Our starting design was a nanobody, modelled with its CDR2 lying along a strand of the target and against a neighbouring helix. That target was a Regulator of ribonuclease activity B domain-containing protein from Cellvibrio.

The target sequence was: MEFPNDDDGGLLQMLHEHGIDLTAPMDLEFGVHCPDEATALQIETALQAAGYKAHALYDEGDLEEGEVMTAENEESWPFWAVVVFINMVPEYHEIQRIQAHLNELAGPLGGKSDGWGAVIE

The nanobody began as: QVQLQESGGGLVQAGGSLRLSCAASGFTISTYAMGWYRQAPGKEREFVAAIISKSSILYADSVKGRFTISRDNAKNTVYLQMNSLKPEDTAVYYCAALDAKDPDSPDYWGQGTQVTVSS

Every structure and every change in binding here came from a computer prediction of the interface, and none was measured. Numbering runs sequentially along each chain and follows no antibody scheme.

Binder residues S55, I57, Y59 and D61 made backbone hydrogen bonds along the target's W116, A118 and I120. Beside them, the binder's F47, I52 and L58 met the target helix running from D7 to H18, and framework residues reached toward the target's acidic D62, E67 and E75. Each mutant was built on, and compared with, the best design so far, which I will call the reference.

We begin with L58->N, in CDR2. The leucine lay against the target's L11, M14, L15 and A118. The replacement was predicted to be strongly deleterious, and no reliable binding arrangement emerged. A small polar amide probably made a poor partner for that greasy patch.

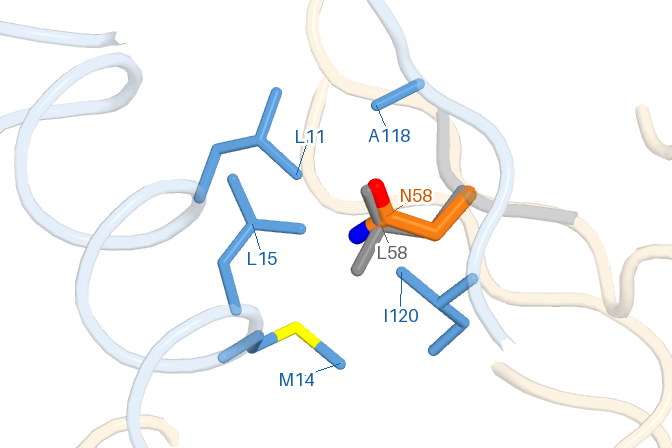
L58->N is overlaid on the reference pose, with the old side chain gray, the new one orange, and target residues L11, M14, L15, A118 and I120 blue. The close-ups each come from a single predicted structure, whose polar contacts are dashed; the text follows the consensus of the predictions, so the two can differ.

Next door, Y59->F altered a residue whose backbone paired with the target's A118 and I120. It was predicted to be neutral, so the reference stayed. F59 kept both pairings, which suggests that the hydroxyl mattered little, although the binder's S55 lost its backbone bond to target W116.

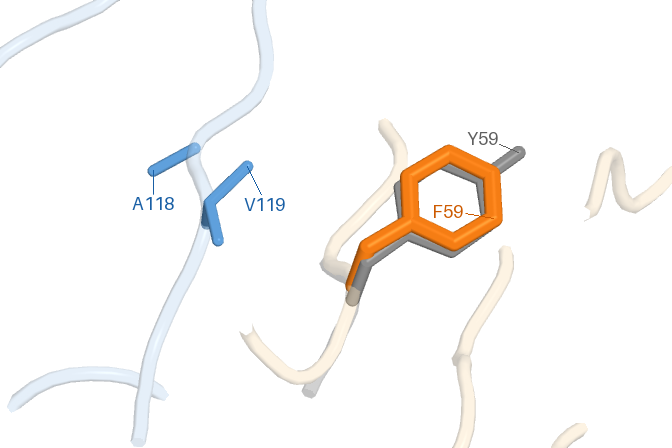
Y59->F is shown beside target residues A118 and V119.

S56->F changed a CDR2 serine that rested on the target's L11. This mutant scored far below the reference and could not be placed with confidence. There may have been too little room for a ring between the target's helix and strand.

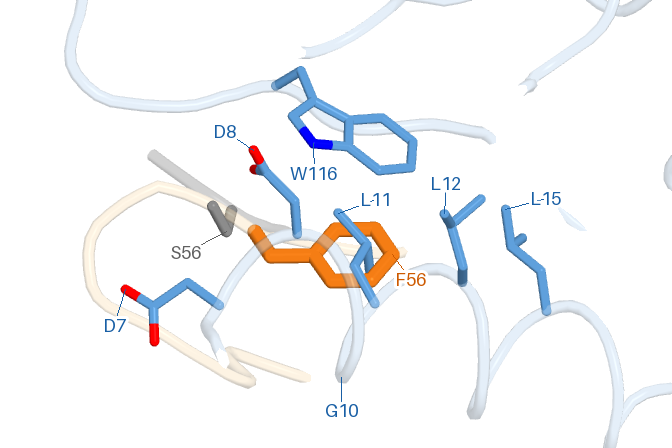
S56->F is overlaid on the reference pose near the target's D7, L11 and W116.

With K54->V, the residue exchanged was a CDR2 lysine leaning on target F79. The predicted effect was strongly negative, and the pose was uncertain. A short, branched side chain perhaps lacked the reach and positive charge suited to this acidic neighbourhood.

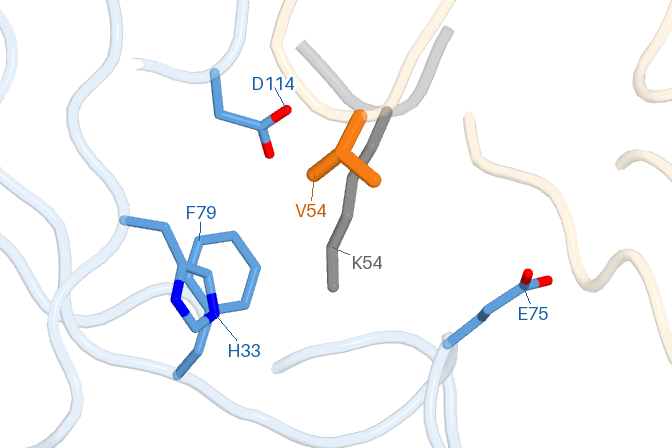
K54->V appears with the target's H33, E75, F79 and D114.

L58->Q returned to the leucine that bridged the target's helix and A118. It was predicted to destabilize the complex severely, leaving no dependable pose. Glutamine is longer than asparagine, so polarity looked like their shared problem.

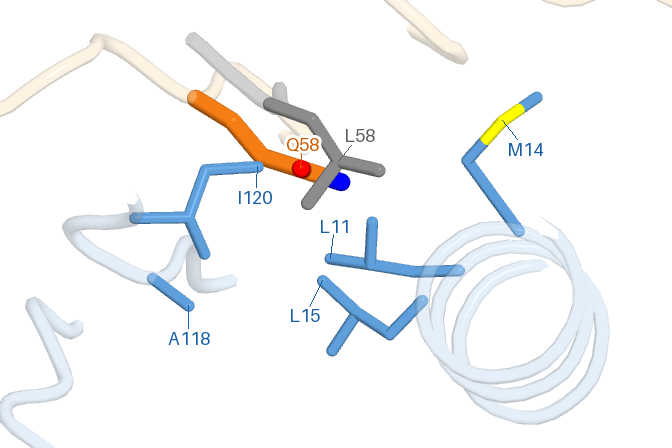
L58->Q is shown among target residues L11, M14, L15, A118 and I120.

Over in CDR3, A100->V enlarged an alanine that only grazed target G10. The replacement was predicted to be beneficial. Valine settled against the target's Q13 and M14, plausibly covering more of the helix with its extra carbons. This mutant became the reference.

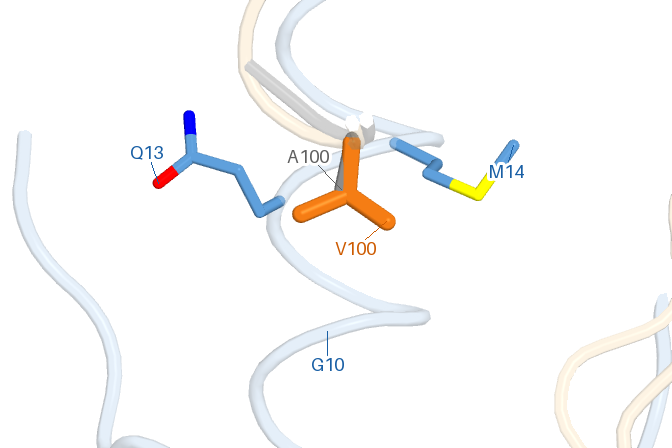
A100->V is shown by the target's G10, Q13 and M14.

Then came L58->E, at the leucine facing target L11, M14, L15 and A118. It scored far below the new reference, with no trustworthy placement. Burying a carboxylate among nonpolar groups would be expected to carry a heavy cost.

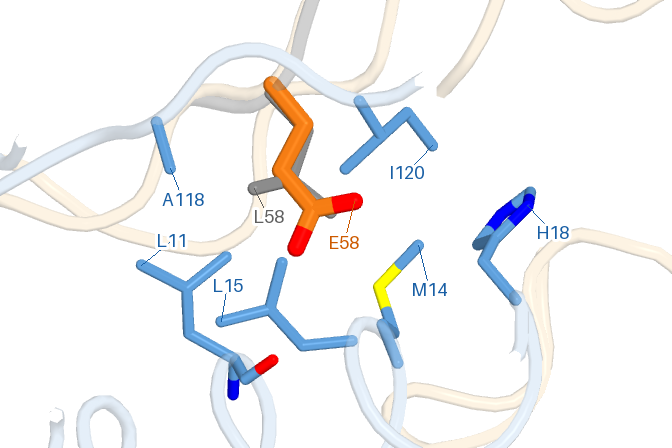
L58->E is overlaid on the reference pose near target L11, M14, L15, H18 and A118.

The next mutant combined I52->H in CDR2 with P103->Q in CDR3. The isoleucine touched the target's D7, G10, L11 and M14, and the proline its E17 and H18. The predicted effect was negative. H52 retained only G10 and L11, while Q103 just brushed E17. Thinner packing along the helix was a likely cause, though neither replacement was tested alone.

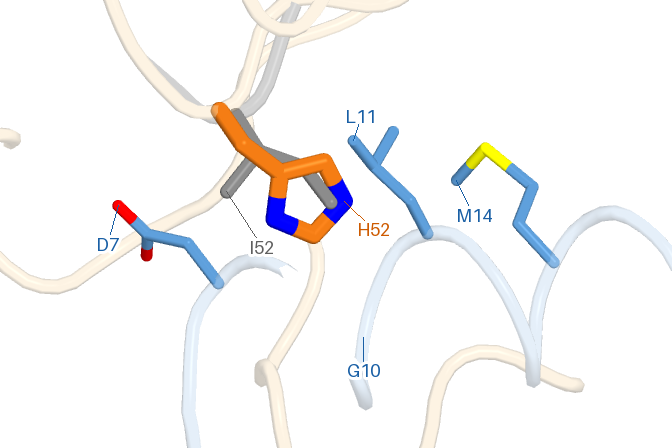
I52->H appears with target residues D7, G10, L11 and M14.

L98->R exchanged a CDR3 leucine that scarcely reached target M14. It was predicted to stabilize the complex, and it joined V100 in the reference. The arginine formed a salt bridge with target E17. Elsewhere, binder K75 gained one with target E64, and binder I57 lost its backbone bond to target W116. A polar side chain may have suited this spot better than leucine, with the charge pair one possible contribution.

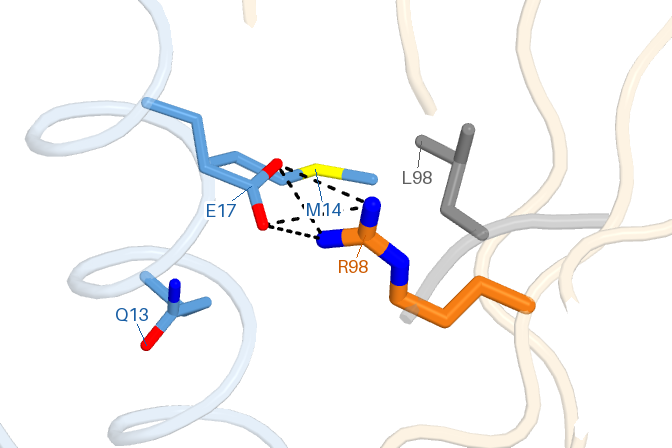
L98->R is shown near target Q13, M14 and E17, with the previous binder overlaid on the new pose.

Back in CDR2, S53->K replaced a serine that hydrogen-bonded to the backbone of target D114. The change was predicted to be neutral and was not kept. Lysine lay against D114 and made a salt bridge with target D7, apparently trading one polar contact for another of similar worth.

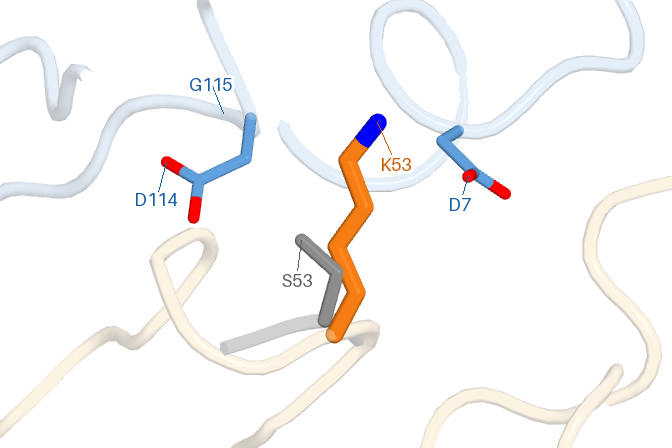
S53->K is shown with the target's D7, D114 and G115.

S56->K and V100->K arrived together. In this reference, the serine bonded to the backbone of target W116, and the valine rested on target G10. The pair was predicted to be highly deleterious and gave no convincing pose. Crowding at binder position 56 would fit the phenylalanine result, but the CDR3 lysine could also have contributed.

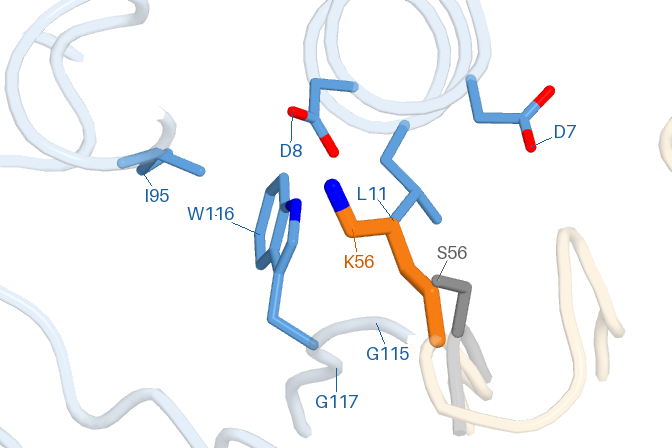
S56->K is overlaid on the reference pose near target D7, D8, L11 and W116.

L58->R replaced a leucine that by now touched the target's G117 and I120 as well as L11, M14, L15 and A118. The mutant scored far below the reference, and its position was unresolved. Acidic as the target was overall, this nonpolar patch probably offered little to a positive charge.

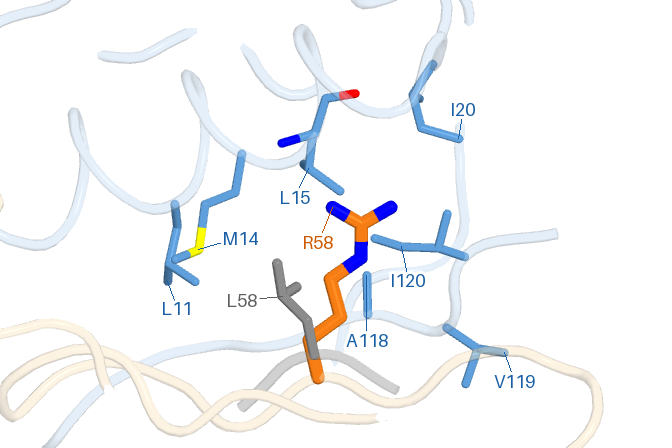
L58->R is overlaid on the reference pose among target L11, M14, L15, A118 and I120.

Another pair, I52->N and S56->M, changed the isoleucine lying on target D7, G10 and L11 and the serine bonded to target W116. The predicted effect was sharply negative, with no reliable contacts to inspect. Lost nonpolar packing, added bulk or both could have been responsible.

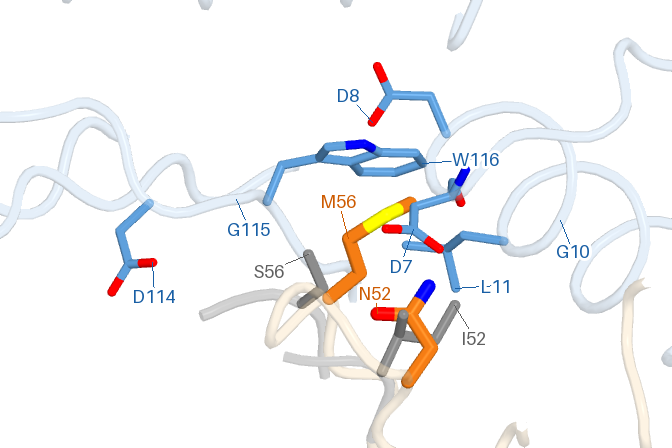
S56->M and I52->N appear with target residues D7, G10, L11 and W116.

L58->Y put an aromatic residue where leucine sat between the target's helix and strand. It was predicted to destabilize the complex greatly, and no pose could be trusted. Tyrosine is larger and flatter and carries a hydroxyl, so shape may have mattered here alongside polarity.

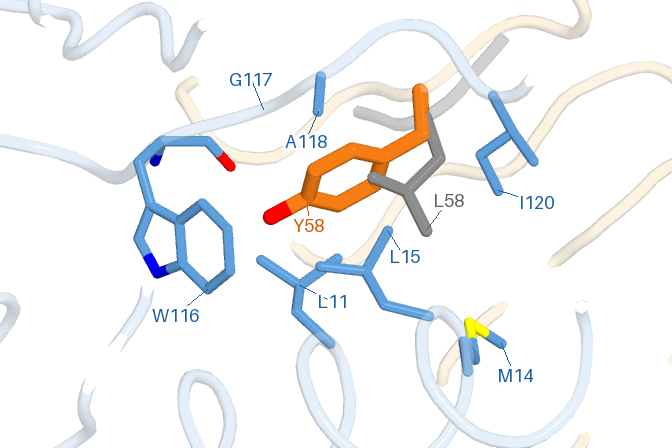
L58->Y is overlaid on the reference pose near target L11, M14, L15, W116 and A118.

K54->Y revisited the lysine resting on target F79. This mutant scored below the reference. The tyrosine met the target's H33, E75 and D114 instead, and binder L58 lost contact with target M14. As with valine, giving up a flexible, positive side chain near acidic residues may have been the cost.

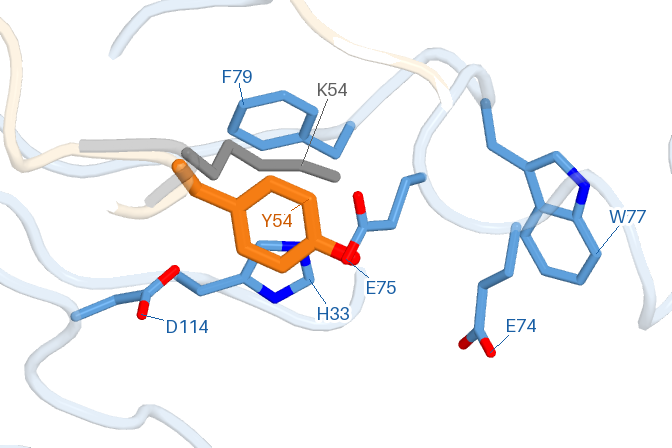
K54->Y is shown with the target's H33, E75, F79 and D114.

S55->Y and I57->D both fell in the paired stretch of CDR2. The serine touched target G115 and hydrogen-bonded to D114 and the W116 backbone, while the isoleucine's backbone paired with target A118. Together they were predicted to be strongly deleterious. The binder shifted: Y55 kept a bond to D114 and reached target E29 and G31, but D57 held no lasting contact. Disrupted strand pairing was a plausible cause, which I cannot assign to either replacement alone.

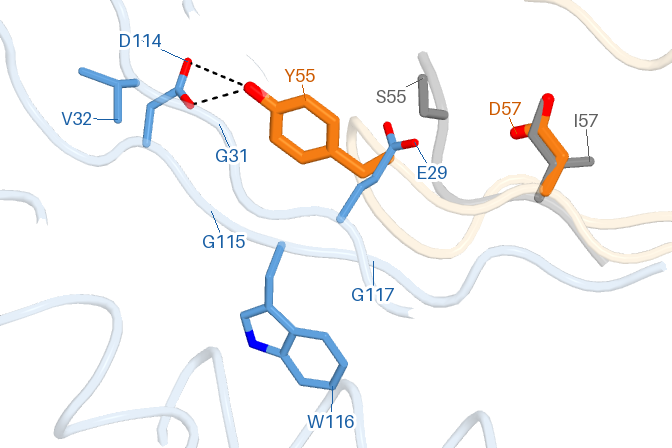
S55->Y and I57->D are shown near target E29, G31, D114 and W116, with the previous binder overlaid on the new pose.

K54->V was then paired with S55->V, changing the lysine on target F79 and the serine bonded to target D114 and W116. The mutant scored far below the reference. V54 still touched F79, and V55 lay on target G31, D114 and G115, but the serine's hydrogen bonds were gone. Their loss may have hurt, although K54->V alone had already scored very poorly in the starting design.

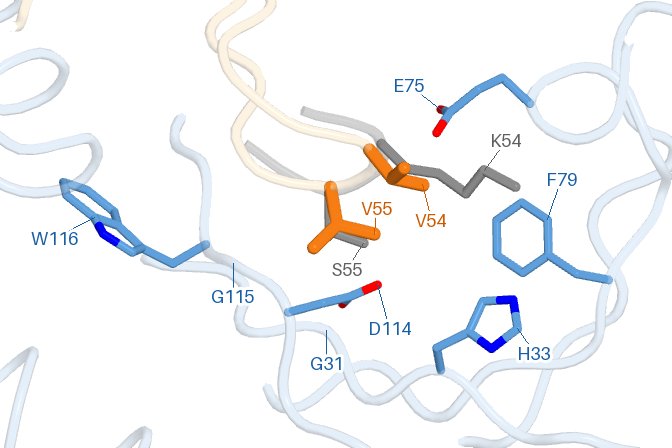
S55->V and K54->V appear with the target's G31, F79, D114, G115 and W116.

A33->L in CDR1 came with R98->S in CDR3. The alanine just skimmed target M14, and the arginine held the salt bridge to target E17. The predicted effect was positive, and both replacements entered the reference. L33 still only skimmed M14, and S98 had no persistent partner, while binder F47 gained contact with M14. These contacts did not readily explain the gain or show which replacement produced it, but the salt bridge was evidently dispensable in this combination.

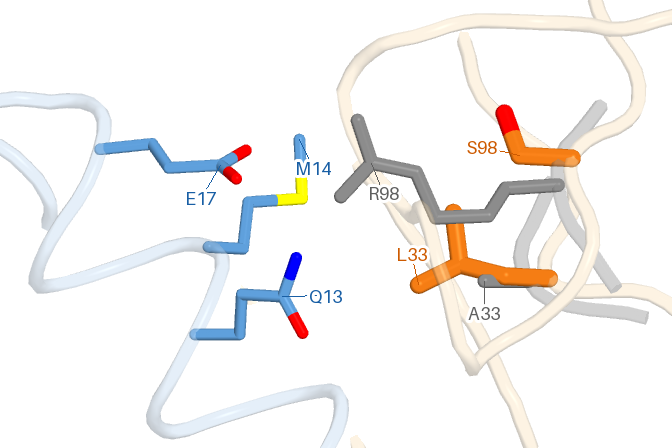
R98->S and A33->L are shown near target residues Q13, M14 and E17.

That mutant was the best of the series. It differed from the start by A33->L, L98->S and A100->V, and it scored far above the starting design, with a confidently predicted interface.

Its sequence was: QVQLQESGGGLVQAGGSLRLSCAASGFTISTYLMGWYRQAPGKEREFVAAIISKSSILYADSVKGRFTISRDNAKNTVYLQMNSLKPEDTAVYYCAASDVKDPDSPDYWGQGTQVTVSS

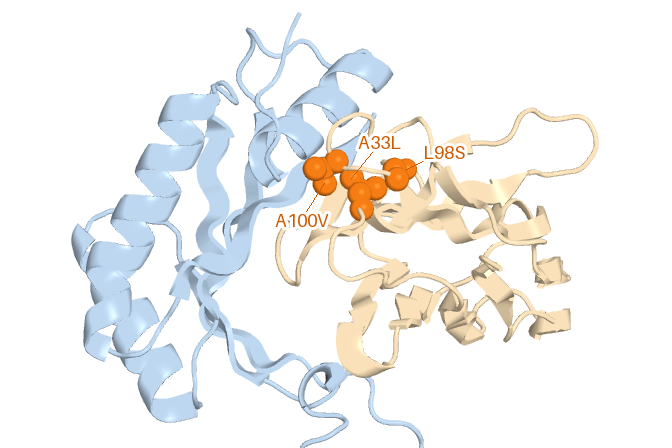
The whole final complex is shown with the target pale blue, the binder pale orange and the side chains that differ from the start as orange spheres.

So what did this target want from a binder? The predictions favored a backbone that paired with the target strand from W116 to I120, through binder positions 55, 57, 59 and 61, and nonpolar side chains at 47, 52 and 58 to cover the adjoining helix. Leucine at 58 was the clearest preference, since amides, either charge and tyrosine all scored far below it. Lysine was preferred at binder position 54 and a small serine at 56. Keeping the binder's I52, S55 and I57 was favored too, though that evidence came only from paired replacements. Position 53 tolerated lysine, and position 59 phenylalanine.

The predicted gains lay outside CDR2, on the binder loops facing the target's helix. They came with valine at 100, although its packing was no longer prominent in the final model, and with a polar residue at 98, best as serine accompanied by leucine at 33. Above all, the predictions argued against polarity or a ring at binder position 58, bulk at 56, and replacements that disturbed the pairing between CDR2 and the target's strand.